# Edits at an antibody interface with a Rieske domain-containing protein

Target, a Rieske domain-containing protein from Alphaproteobacteria (possibly one domain of it): MSENGWHAICQNTDIDEGGMLPFEVGNFQVALYKVNGEIFATDNVCTHGMALLTDGFLDDDVVECPLHGGMFNVKTGKALCEPVDCDVKVYKTRQVDDRIEVLLSE

Starting binder, an antibody Fv with heavy (H:) and light (L:) variable domains, each numbered sequentially: VH: QVQLVQSGAEMKKPGASVKVSCKASGYTFTSSQMHWVRQAPGQGLEWMGWIIVYSGYTNYAQKFQDWVTMTRDTSINTAYMELRLRSDDTAVYYCARRSGDPGSNGLGDWGQGTLVTVSS VL: DIQMTQSPSFLSASVGDRVTITCRASQGIRNKLAWYQQKPGKAPKLLIYAASNLQRGVPSRFGGSGSGTEFTLTISSLQPEDFATYYCQQVLRTPKTFGPGTKVEIK

In silico complex, binder last:
Amino acid sequence: MSENGWHAICQNTDIDEGGMLPFEVGNFQVALYKVNGEIFATDNVCTHGMALLTDGFLDDDVVECPLHGGMFNVKTGKALCEPVDCDVKVYKTRQVDDRIEVLLSE
Amino acid sequence: QVQLVQSGAEMKKPGASVKVSCKASGYTFTSSQMHWVRQAPGQGLEWMGWIIVYSGYTNYAQKFQDWVTMTRDTSINTAYMELRLRSDDTAVYYCARRSGDPGSNGLGDWGQGTLVTVSS
Amino acid sequence: DIQMTQSPSFLSASVGDRVTITCRASQGIRNKLAWYQQKPGKAPKLLIYAASNLQRGVPSRFGGSGSGTEFTLTISSLQPEDFATYYCQQVLRTPKTFGPGTKVEIK
Repeated sequence: MSENGWHAICQNTDIDEGGMLPFEVGNFQVALYKVNGEIFATDNVCTHGMALLTDGFLDDDVVECPLHGGMFNVKTGKALCEPVDCDVKVYKTRQVDDRIEVLLSE
Repeated sequence: QVQLVQSGAEMKKPGASVKVSCKASGYTFTSSQMHWVRQAPGQGLEWMGWIIVYSGYTNYAQKFQDWVTMTRDTSINTAYMELRLRSDDTAVYYCARRSGDPGSNGLGDWGQGTLVTVSS
Repeated sequence: DIQMTQSPSFLSASVGDRVTITCRASQGIRNKLAWYQQKPGKAPKLLIYAASNLQRGVPSRFGGSGSGTEFTLTISSLQPEDFATYYCQQVLRTPKTFGPGTKVEIK
């Protein structure tokens, strides 16, 4: 159950540096990314097709969708190359002790 | 066949800037990323940064932040690296394209290199 | 920054020898490692990506292994055209640091 829209998702140690973790809560499909020790979160469904970003490849702060190679900045959600032309939604994150929480209000 | 053809050698003084070009052919220029790597005479390889050609998005090594600018012109399939030069920036500068395999991150195609000499 | 080291710095070997070059990262980099060959006056050439995957067109005598912090490049039967300097590169995160290189000389 969330508190003020914040949902506990995982522990910080569940995600390696340069790694990704999928998570589902309610109707949200969320991708988590660890970039230089910091956790970022986006929608996990690629805006071009019905592929999951966490099945793709993370290079720095850029995730590459496995289906057709569309790329997004995981910090801002900005679409960075074809075939994607719509940004992916980003979510705020926070770390409370070892727990990662994501703000899922909208 | 992938080719990356770089501009010719440059001789510059400290405080000047150099803009090295890298013209791509043999693939869809906007479908990949371009990296820049330099090598001082007799030394090893030093990674400078990369650009996603489609969007112009860049990541630089912290050492080159504020000194380097990487750009591209997709109408002529050309990537650029501009560097404000200091006396220790003499090197061969390479452009290199990420391999075509998804997730590889290896640099599979390289330009011939551009020697930039900095002397007072 | 992730520091990369290589050993040995130089090695001399005969044609047909098995050659092993090691690369060490200062922190875990998973399998995010590439190997390059560079001959004098030439641009580097990609040999191995993702620690163990042979790049297209590279002879099968080259192989890579390792993960985390320790990696090896192996040449199973050294050929005269293999004298060169070999570099590893971590590709996990910026700056995508190269190792200092290993020069291989043929006796």

Structures and outcomes alike are computed, not measured: every verdict on binding is a prediction resting on a score of a modelled interface.

## 1. Round 1: H:Q33N, H:Y54A and H:P102V

The swaps H:Q33N, H:Y54A and H:P102V, made together on the starting design, are predicted to impair binding, so the template stays as it was. In the template, H:Gln33 in CDR-H1 packs against target Met71, H:Tyr54 in CDR-H2 covers target Cys81 and Glu82, and H:Pro102 in CDR-H3 rests on target Phe57. The model places none of the three replacements reliably, so their new contacts are unknown. Asn and Ala are both smaller than the residues they replace, and lost contact surface may be part of the cause. The round cannot say which swap matters most.

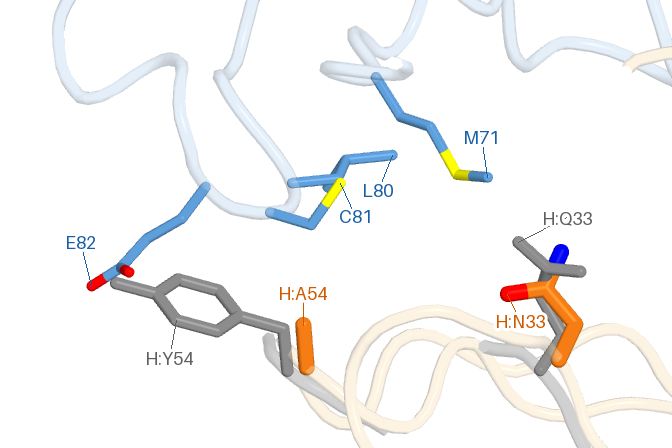
H:Y54A and H:Q33N near target Met71, Leu80, Cys81 and Glu82, with the old side chains in gray, the new ones in orange and the target's residues in blue. The close-ups each come from a single predicted structure, whose polar contacts are dashed; the text counts only contacts that most of the models share.

## 2. Round 2: H:W50R, H:I52L and H:Y57D

With H:W50R, H:I52L and H:Y57D introduced together in CDR-H2, the design is predicted to bind worse than the template, which is kept. H:Trp50 packs on target Asp59, Asp60 and Val62 and hydrogen-bonds to Asp60; H:Arg50 instead forms salt bridges with target Asp60 and Asp61. H:Leu52 keeps the contacts of H:Ile52 with target Val62 and Leu80. The great change is at position 57. H:Tyr57 hydrogen-bonds to target Asp61 and Asn73 and packs on Asp61, Val62 and Leu80, while H:Asp57 hardly reaches Asn73. H:Ser55 also loses its side-chain hydrogen bond to the backbone of target Leu80. A likely reason is that Asp offers no aromatic surface and shares the negative charge of nearby Asp61, though the swaps were not separated.

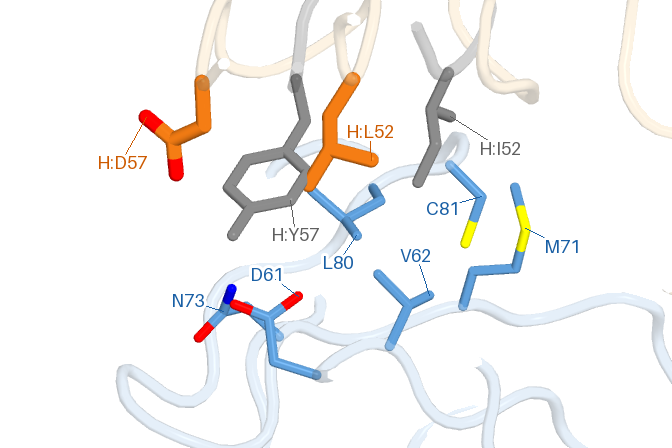
H:I52L and H:Y57D beside target Asp61, Val62, Met71, Asn73, Leu80 and Cys81.

## 3. Round 3: H:Q33I and H:Y54F

Together, H:Q33I and H:Y54F are predicted to be strongly deleterious, and the template does not change. The first replaces the polar side chain that packs on target Met71 with a branched, greasy one; the second removes only the hydroxyl from the ring lying over target Cys81 and Glu82. Neither new side chain has a dependable position in the model. The contacts therefore do not explain so large a drop, and the pair leaves open which swap causes it.

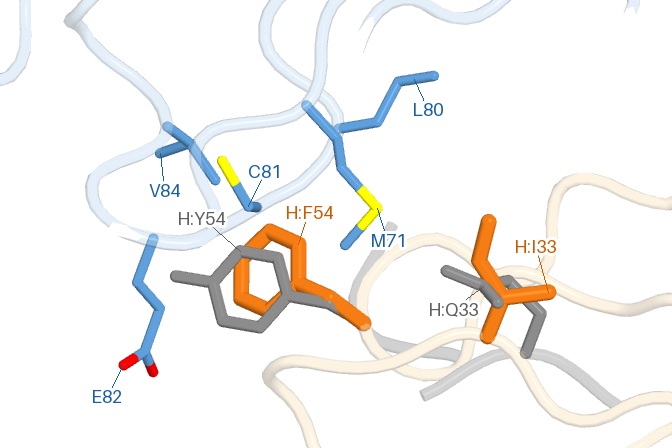
H:Y54F and H:Q33I near target Met71, Leu80, Cys81, Glu82 and Val84.

## 4. Round 4: H:Q33P, H:R98W and L:R93F

The combination of H:Q33P, H:R98W and L:R93F is predicted to bind far more weakly than the template, which is retained. H:Arg98, in CDR-H3, makes a salt bridge with target Glu64. L:Arg93, in CDR-L3, does the same with target Glu17 and also hydrogen-bonds to target Asn36. H:Gln33 contributes its packing on target Met71. The variant's interface is not modelled with confidence, so nothing can be read from new contacts. Two positive charges facing acidic target residues are gone, which plausibly accounts for some of the loss.

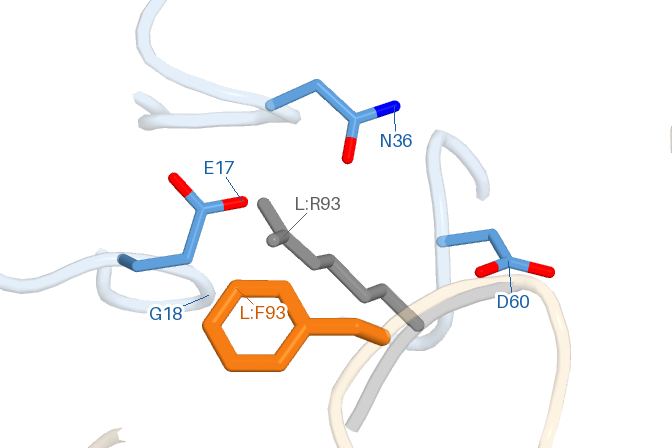
L:R93F laid onto the earlier design's pose, near target Glu17, Gly18, Asn36 and Asp60.

## 5. Round 5: H:Y54D, H:N105F and L:R93K

Made together, H:Y54D, H:N105F and L:R93K are predicted to improve binding by a large margin, and all three carry forward in the new template. H:Asp54 gives up the packing of H:Tyr54 on target Glu82 but keeps Cys81 and hydrogen-bonds to the backbone of Glu82, despite lying close to that residue's like charge. In CDR-H3, H:Asn105 had little more than a graze of target Asp59, whereas H:Phe105 packs on Phe57, Leu58 and Asp59. L:Lys93 keeps the hydrogen bond to target Asn36 and packs on Glu17, without the salt bridge L:Arg93 made. Elsewhere, H:Arg98 adds a salt bridge with target Asp59. The new aromatic surface at H:105 probably helps, but the round does not isolate any one swap.

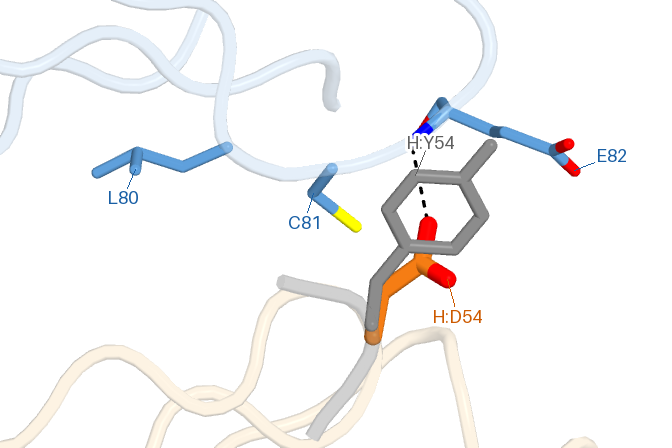
H:Y54D near target Leu80, Cys81 and Glu82.

## 6. Round 6: H:Y57N, H:F105Y and L:K93D

Relative to the new template, the trio H:Y57N, H:F105Y and L:K93D is predicted to be severely deleterious; none of it is kept. The swaps touch the aromatic ring of H:Tyr57 among target Asp61, Val62, Asn73 and Leu80, the ring of H:Phe105 on Phe57, Leu58 and Asp59, and the lysine beside target Glu17. No trustworthy placement emerges for the new side chains. Asp at L:93 would put a negative charge near acidic Glu17, one plausible source of trouble, but the blame cannot be divided.

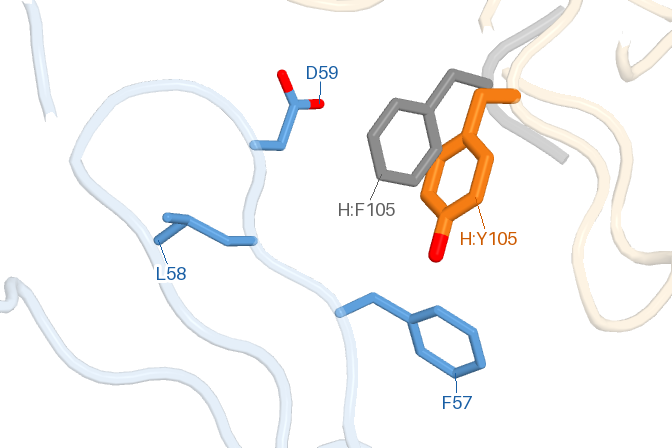
H:F105Y laid onto the earlier design's pose, near target Phe57, Leu58 and Asp59.

## 7. Round 7: H:R98W, L:L92R and L:K96H

H:R98W, L:L92R and L:K96H, tried as a set, are predicted to bind far worse, leaving the template in place. There, H:Arg98 forms salt bridges with target Asp59 and Glu64, L:Leu92 packs on target Glu17, and L:Lys96 forms salt bridges with target Asp59 and Asp60. The model cannot settle where the replacements go. Trp has no charge and His is mostly neutral, so weaker pairing with the target's acids is a reasonable inference, with the shares of the three swaps unknown.

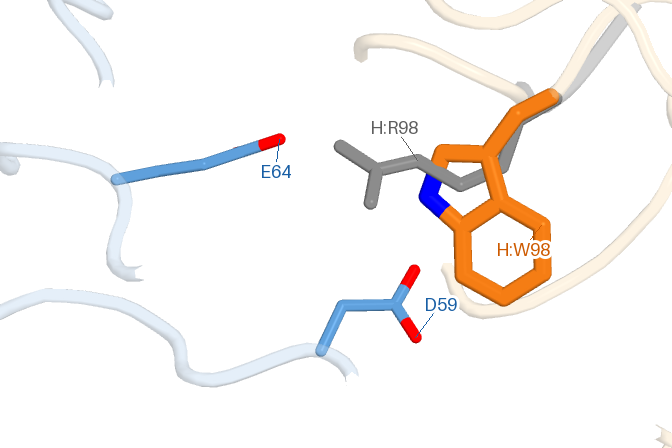
H:R98W laid onto the earlier design's pose, near target Asp59 and Glu64.

## 8. Round 8: H:Y57S

On its own, H:Y57S is predicted to impair binding greatly, and the template stands. H:Tyr57 hydrogen-bonds to target Asp61 and Asn73 and packs on Asp61, Val62 and Leu80; H:Ser57 keeps only a slight touch on Leu80. Other contacts shift too: H:Trp50 loses its hydrogen bond to target Asp60, and L:Lys96 its salt bridge there. Ser is polar but small, so the likely cost is the tyrosine's reach and aromatic surface. Because this swap stands alone, the predicted loss belongs to position 57.

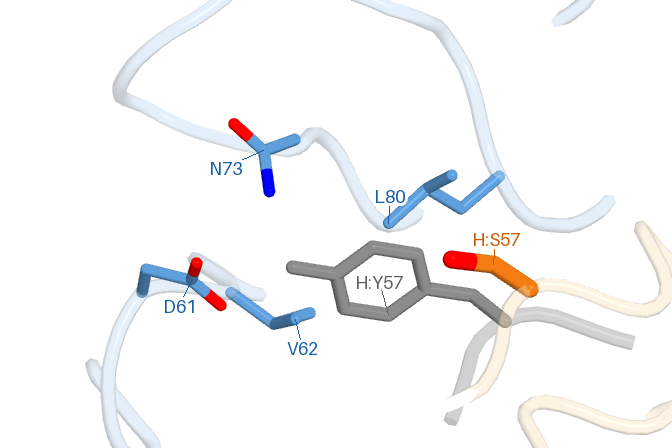
H:Y57S near target Asp61, Val62, Asn73 and Leu80.

## 9. Round 9: H:D54F

The single swap H:D54F is predicted to bind more weakly than the template, so H:Asp54 remains. H:Phe54 packs on both target Cys81 and Glu82, and the like charge near Glu82 disappears. In exchange, the hydrogen bond from H:Asp54 to the backbone of Glu82 is lost, as is the backbone-to-backbone hydrogen bond between H:Ser55 and target Leu80. More packing does not make up the difference here, perhaps because Phe's side chain cannot hydrogen-bond.

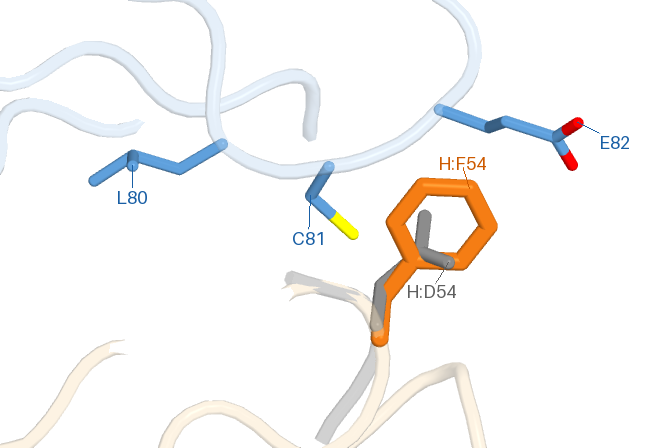
H:D54F near target Leu80, Cys81 and Glu82.

## 10. Round 10: H:Q33Y, H:W50N and H:D54R

H:Q33Y, H:W50N and H:D54R in combination are predicted to be deleterious, and the template is unchanged. H:Tyr33 trades a hydrogen bond to target Asp59 for packing on Met71. H:Asn50 has no stable contact, where H:Trp50 packs on target Asp60 and Val62 and hydrogen-bonds to Asp60. H:Arg54 packs on Cys81 but shows no salt bridge with Glu82, and the backbone pairing of H:Ser55 with target Leu80 is absent. Losing the large tryptophan surface is one likely cost, although the swaps remain entangled.

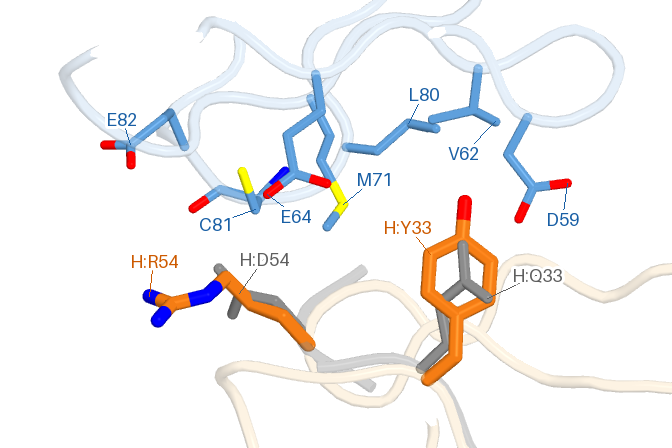
H:D54R and H:Q33Y near target Asp59, Val62, Glu64, Met71, Leu80, Cys81 and Glu82.

## 11. Round 11: H:R98N

Alone, H:R98N is predicted to bind much worse than the template, which keeps its arginine. H:Arg98 forms salt bridges with target Asp59 and Glu64, both on strands. Asn is polar but uncharged, so it cannot replace them, and that probably matters here. The variant's own contacts are too uncertain to describe.

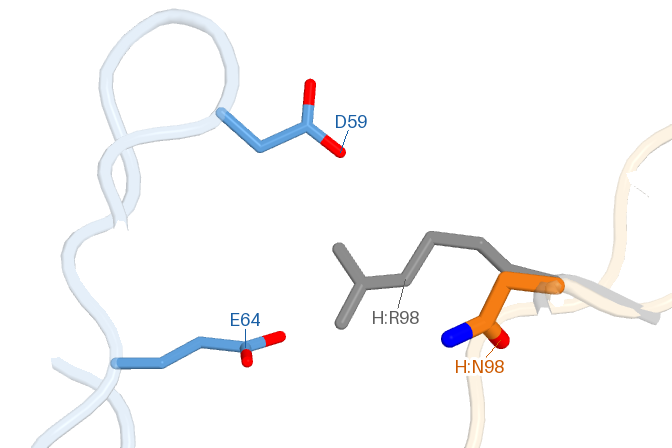
H:R98N laid onto the earlier design's pose, near target Asp59 and Glu64.

## 12. Round 12: H:R98W

H:R98W, now without companions, is predicted to be highly deleterious, and the template persists. The same two salt bridges, to target Asp59 and Glu64, are at stake. Trp brings a large aromatic surface but no positive charge, which suggests that bulk does not substitute for charge at this spot. Where the tryptophan would sit is left unresolved by the model.

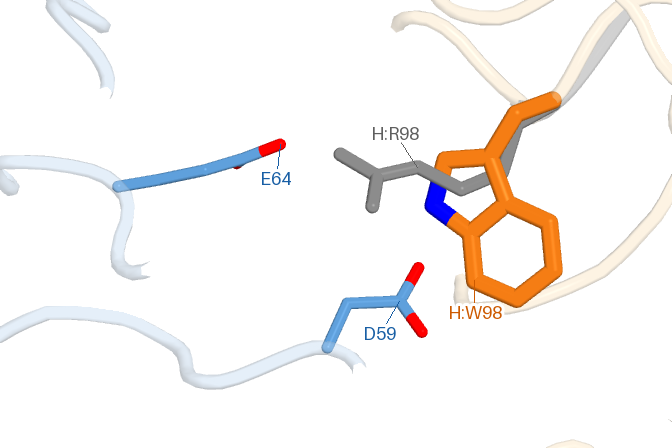
H:R98W laid onto the earlier design's pose, near target Asp59 and Glu64.

## 13. Round 13: H:Q33F

A lone swap in CDR-H1, H:Q33F, is predicted to bind better, and it becomes part of the template. H:Gln33 hydrogen-bonds to target Asp59; H:Phe33 drops that bond and packs on Val62 and Met71. H:Asn59 also gains a hydrogen bond to target Asp60. An aromatic, nonpolar side chain presumably suits these two nonpolar neighbors better than an amide does.

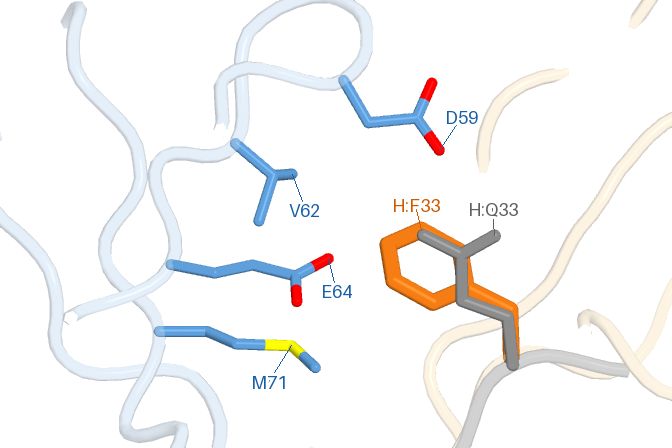
H:Q33F near target Asp59, Val62, Glu64 and Met71.

## 14. Round 14: H:D54N and H:G103H

The pair H:D54N and H:G103H is predicted to bind worse, so neither swap is carried forward. H:Asn54 still packs on target Cys81 but lacks the hydrogen bond to the backbone of Glu82. H:His103, in CDR-H3, packs on target Phe57, which H:Gly103 scarcely met. Meanwhile H:Phe33 loses its packing on Val62, and H:Ser55 its backbone hydrogen bond with Leu80. The lost contacts may outweigh the added one, but the round does not separate the two swaps.

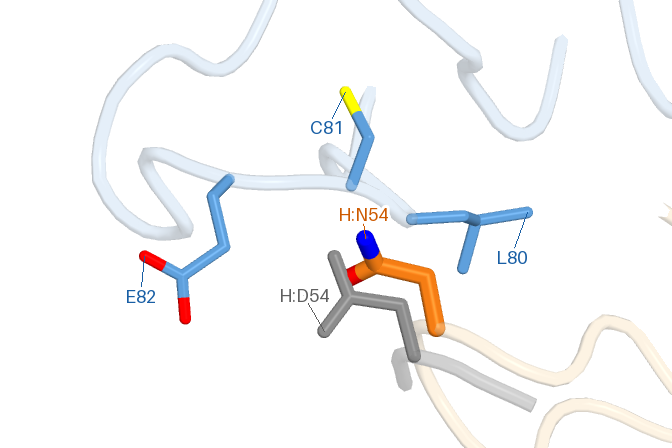
H:D54N near target Leu80, Cys81 and Glu82.

## 15. Round 15: H:V53P and H:G100S

Joined in one design, H:V53P in CDR-H2 and H:G100S in CDR-H3 are predicted to be beneficial, and both enter the template. None of the four side chains, old or new, has a steady contact with the target. The contacts therefore do not explain the gain, nor do they show which swap supplies it.

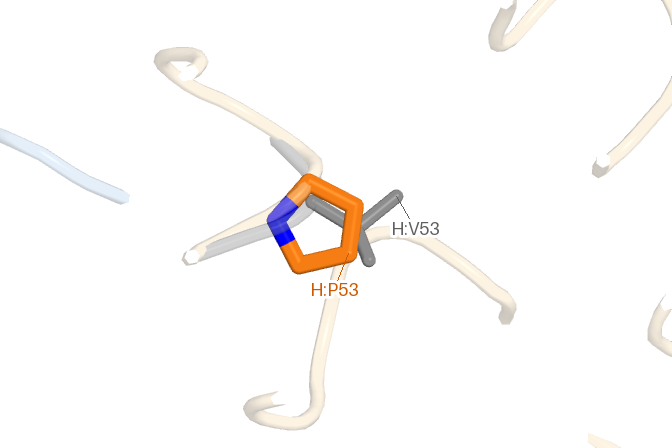
H:V53P, with no target residue close enough to be drawn.

## The final design

The design from round 15 is the best overall, predicted to bind far better than the starting one: VH: QVQLVQSGAEMKKPGASVKVSCKASGYTFTSSFMHWVRQAPGQGLEWMGWIIPDSGYTNYAQKFQDWVTMTRDTSINTAYMELRLRSDDTAVYYCARRSSDPGSFGLGDWGQGTLVTVSS VL: DIQMTQSPSFLSASVGDRVTITCRASQGIRNKLAWYQQKPGKAPKLLIYAASNLQRGVPSRFGGSGSGTEFTLTISSLQPEDFATYYCQQVLKTPKTFGPGTKVEIK

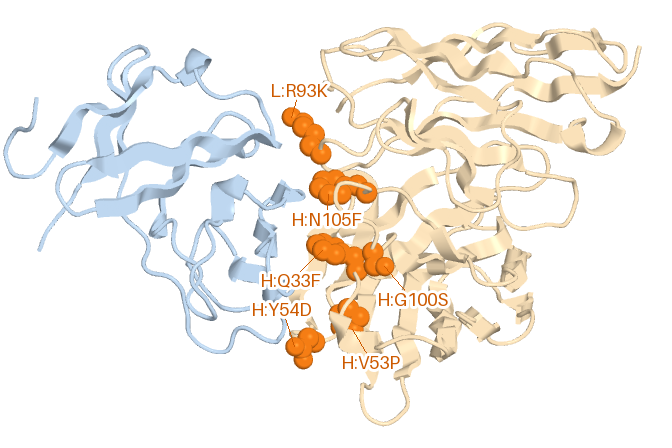
The whole final complex, with the target in pale blue, the binder in pale orange and the side chains that differ from the start as orange spheres.

## What this target wants from a binder

The predictions favor a binder that matches an acidic surface interrupted by nonpolar patches. The clearest need for charge is at H:98: arginine meets target Asp59 and Glu64, and both Asn and Trp, tested singly, are predicted to be far worse. L:Lys96 also faces target Asp59 and Asp60, so a positive charge there is sensible, though its only replacement came in a group.

H:57 favors tyrosine, which combines ring packing with hydrogen bonds; Ser alone is predicted to be very costly, and Asp and Asn appear only in losing groups. H:33 favors phenylalanine against target Val62 and Met71. That does not make every nonpolar residue suitable, since Ile was part of a poor pair. H:Trp50 and H:Phe105 offer broad surfaces worth keeping, with less certainty because neither was tested alone.

At H:54, aspartate is the best supported choice in the improved design. Phe alone is predicted to be worse, and Arg and Asn fare poorly in company, all without the hydrogen bond to the backbone of target Glu82. At L:93, lysine belongs to the best design, but its advantage over arginine is unproven; Phe and Asp occur only in strongly losing groups.

What to avoid, then, is removing positive charge near the target's acids, shrinking H:Tyr57, or trading H:Asp54 for packing alone. Proline at H:53 and serine at H:100 are worth keeping as a pair, for reasons the contacts do not reveal.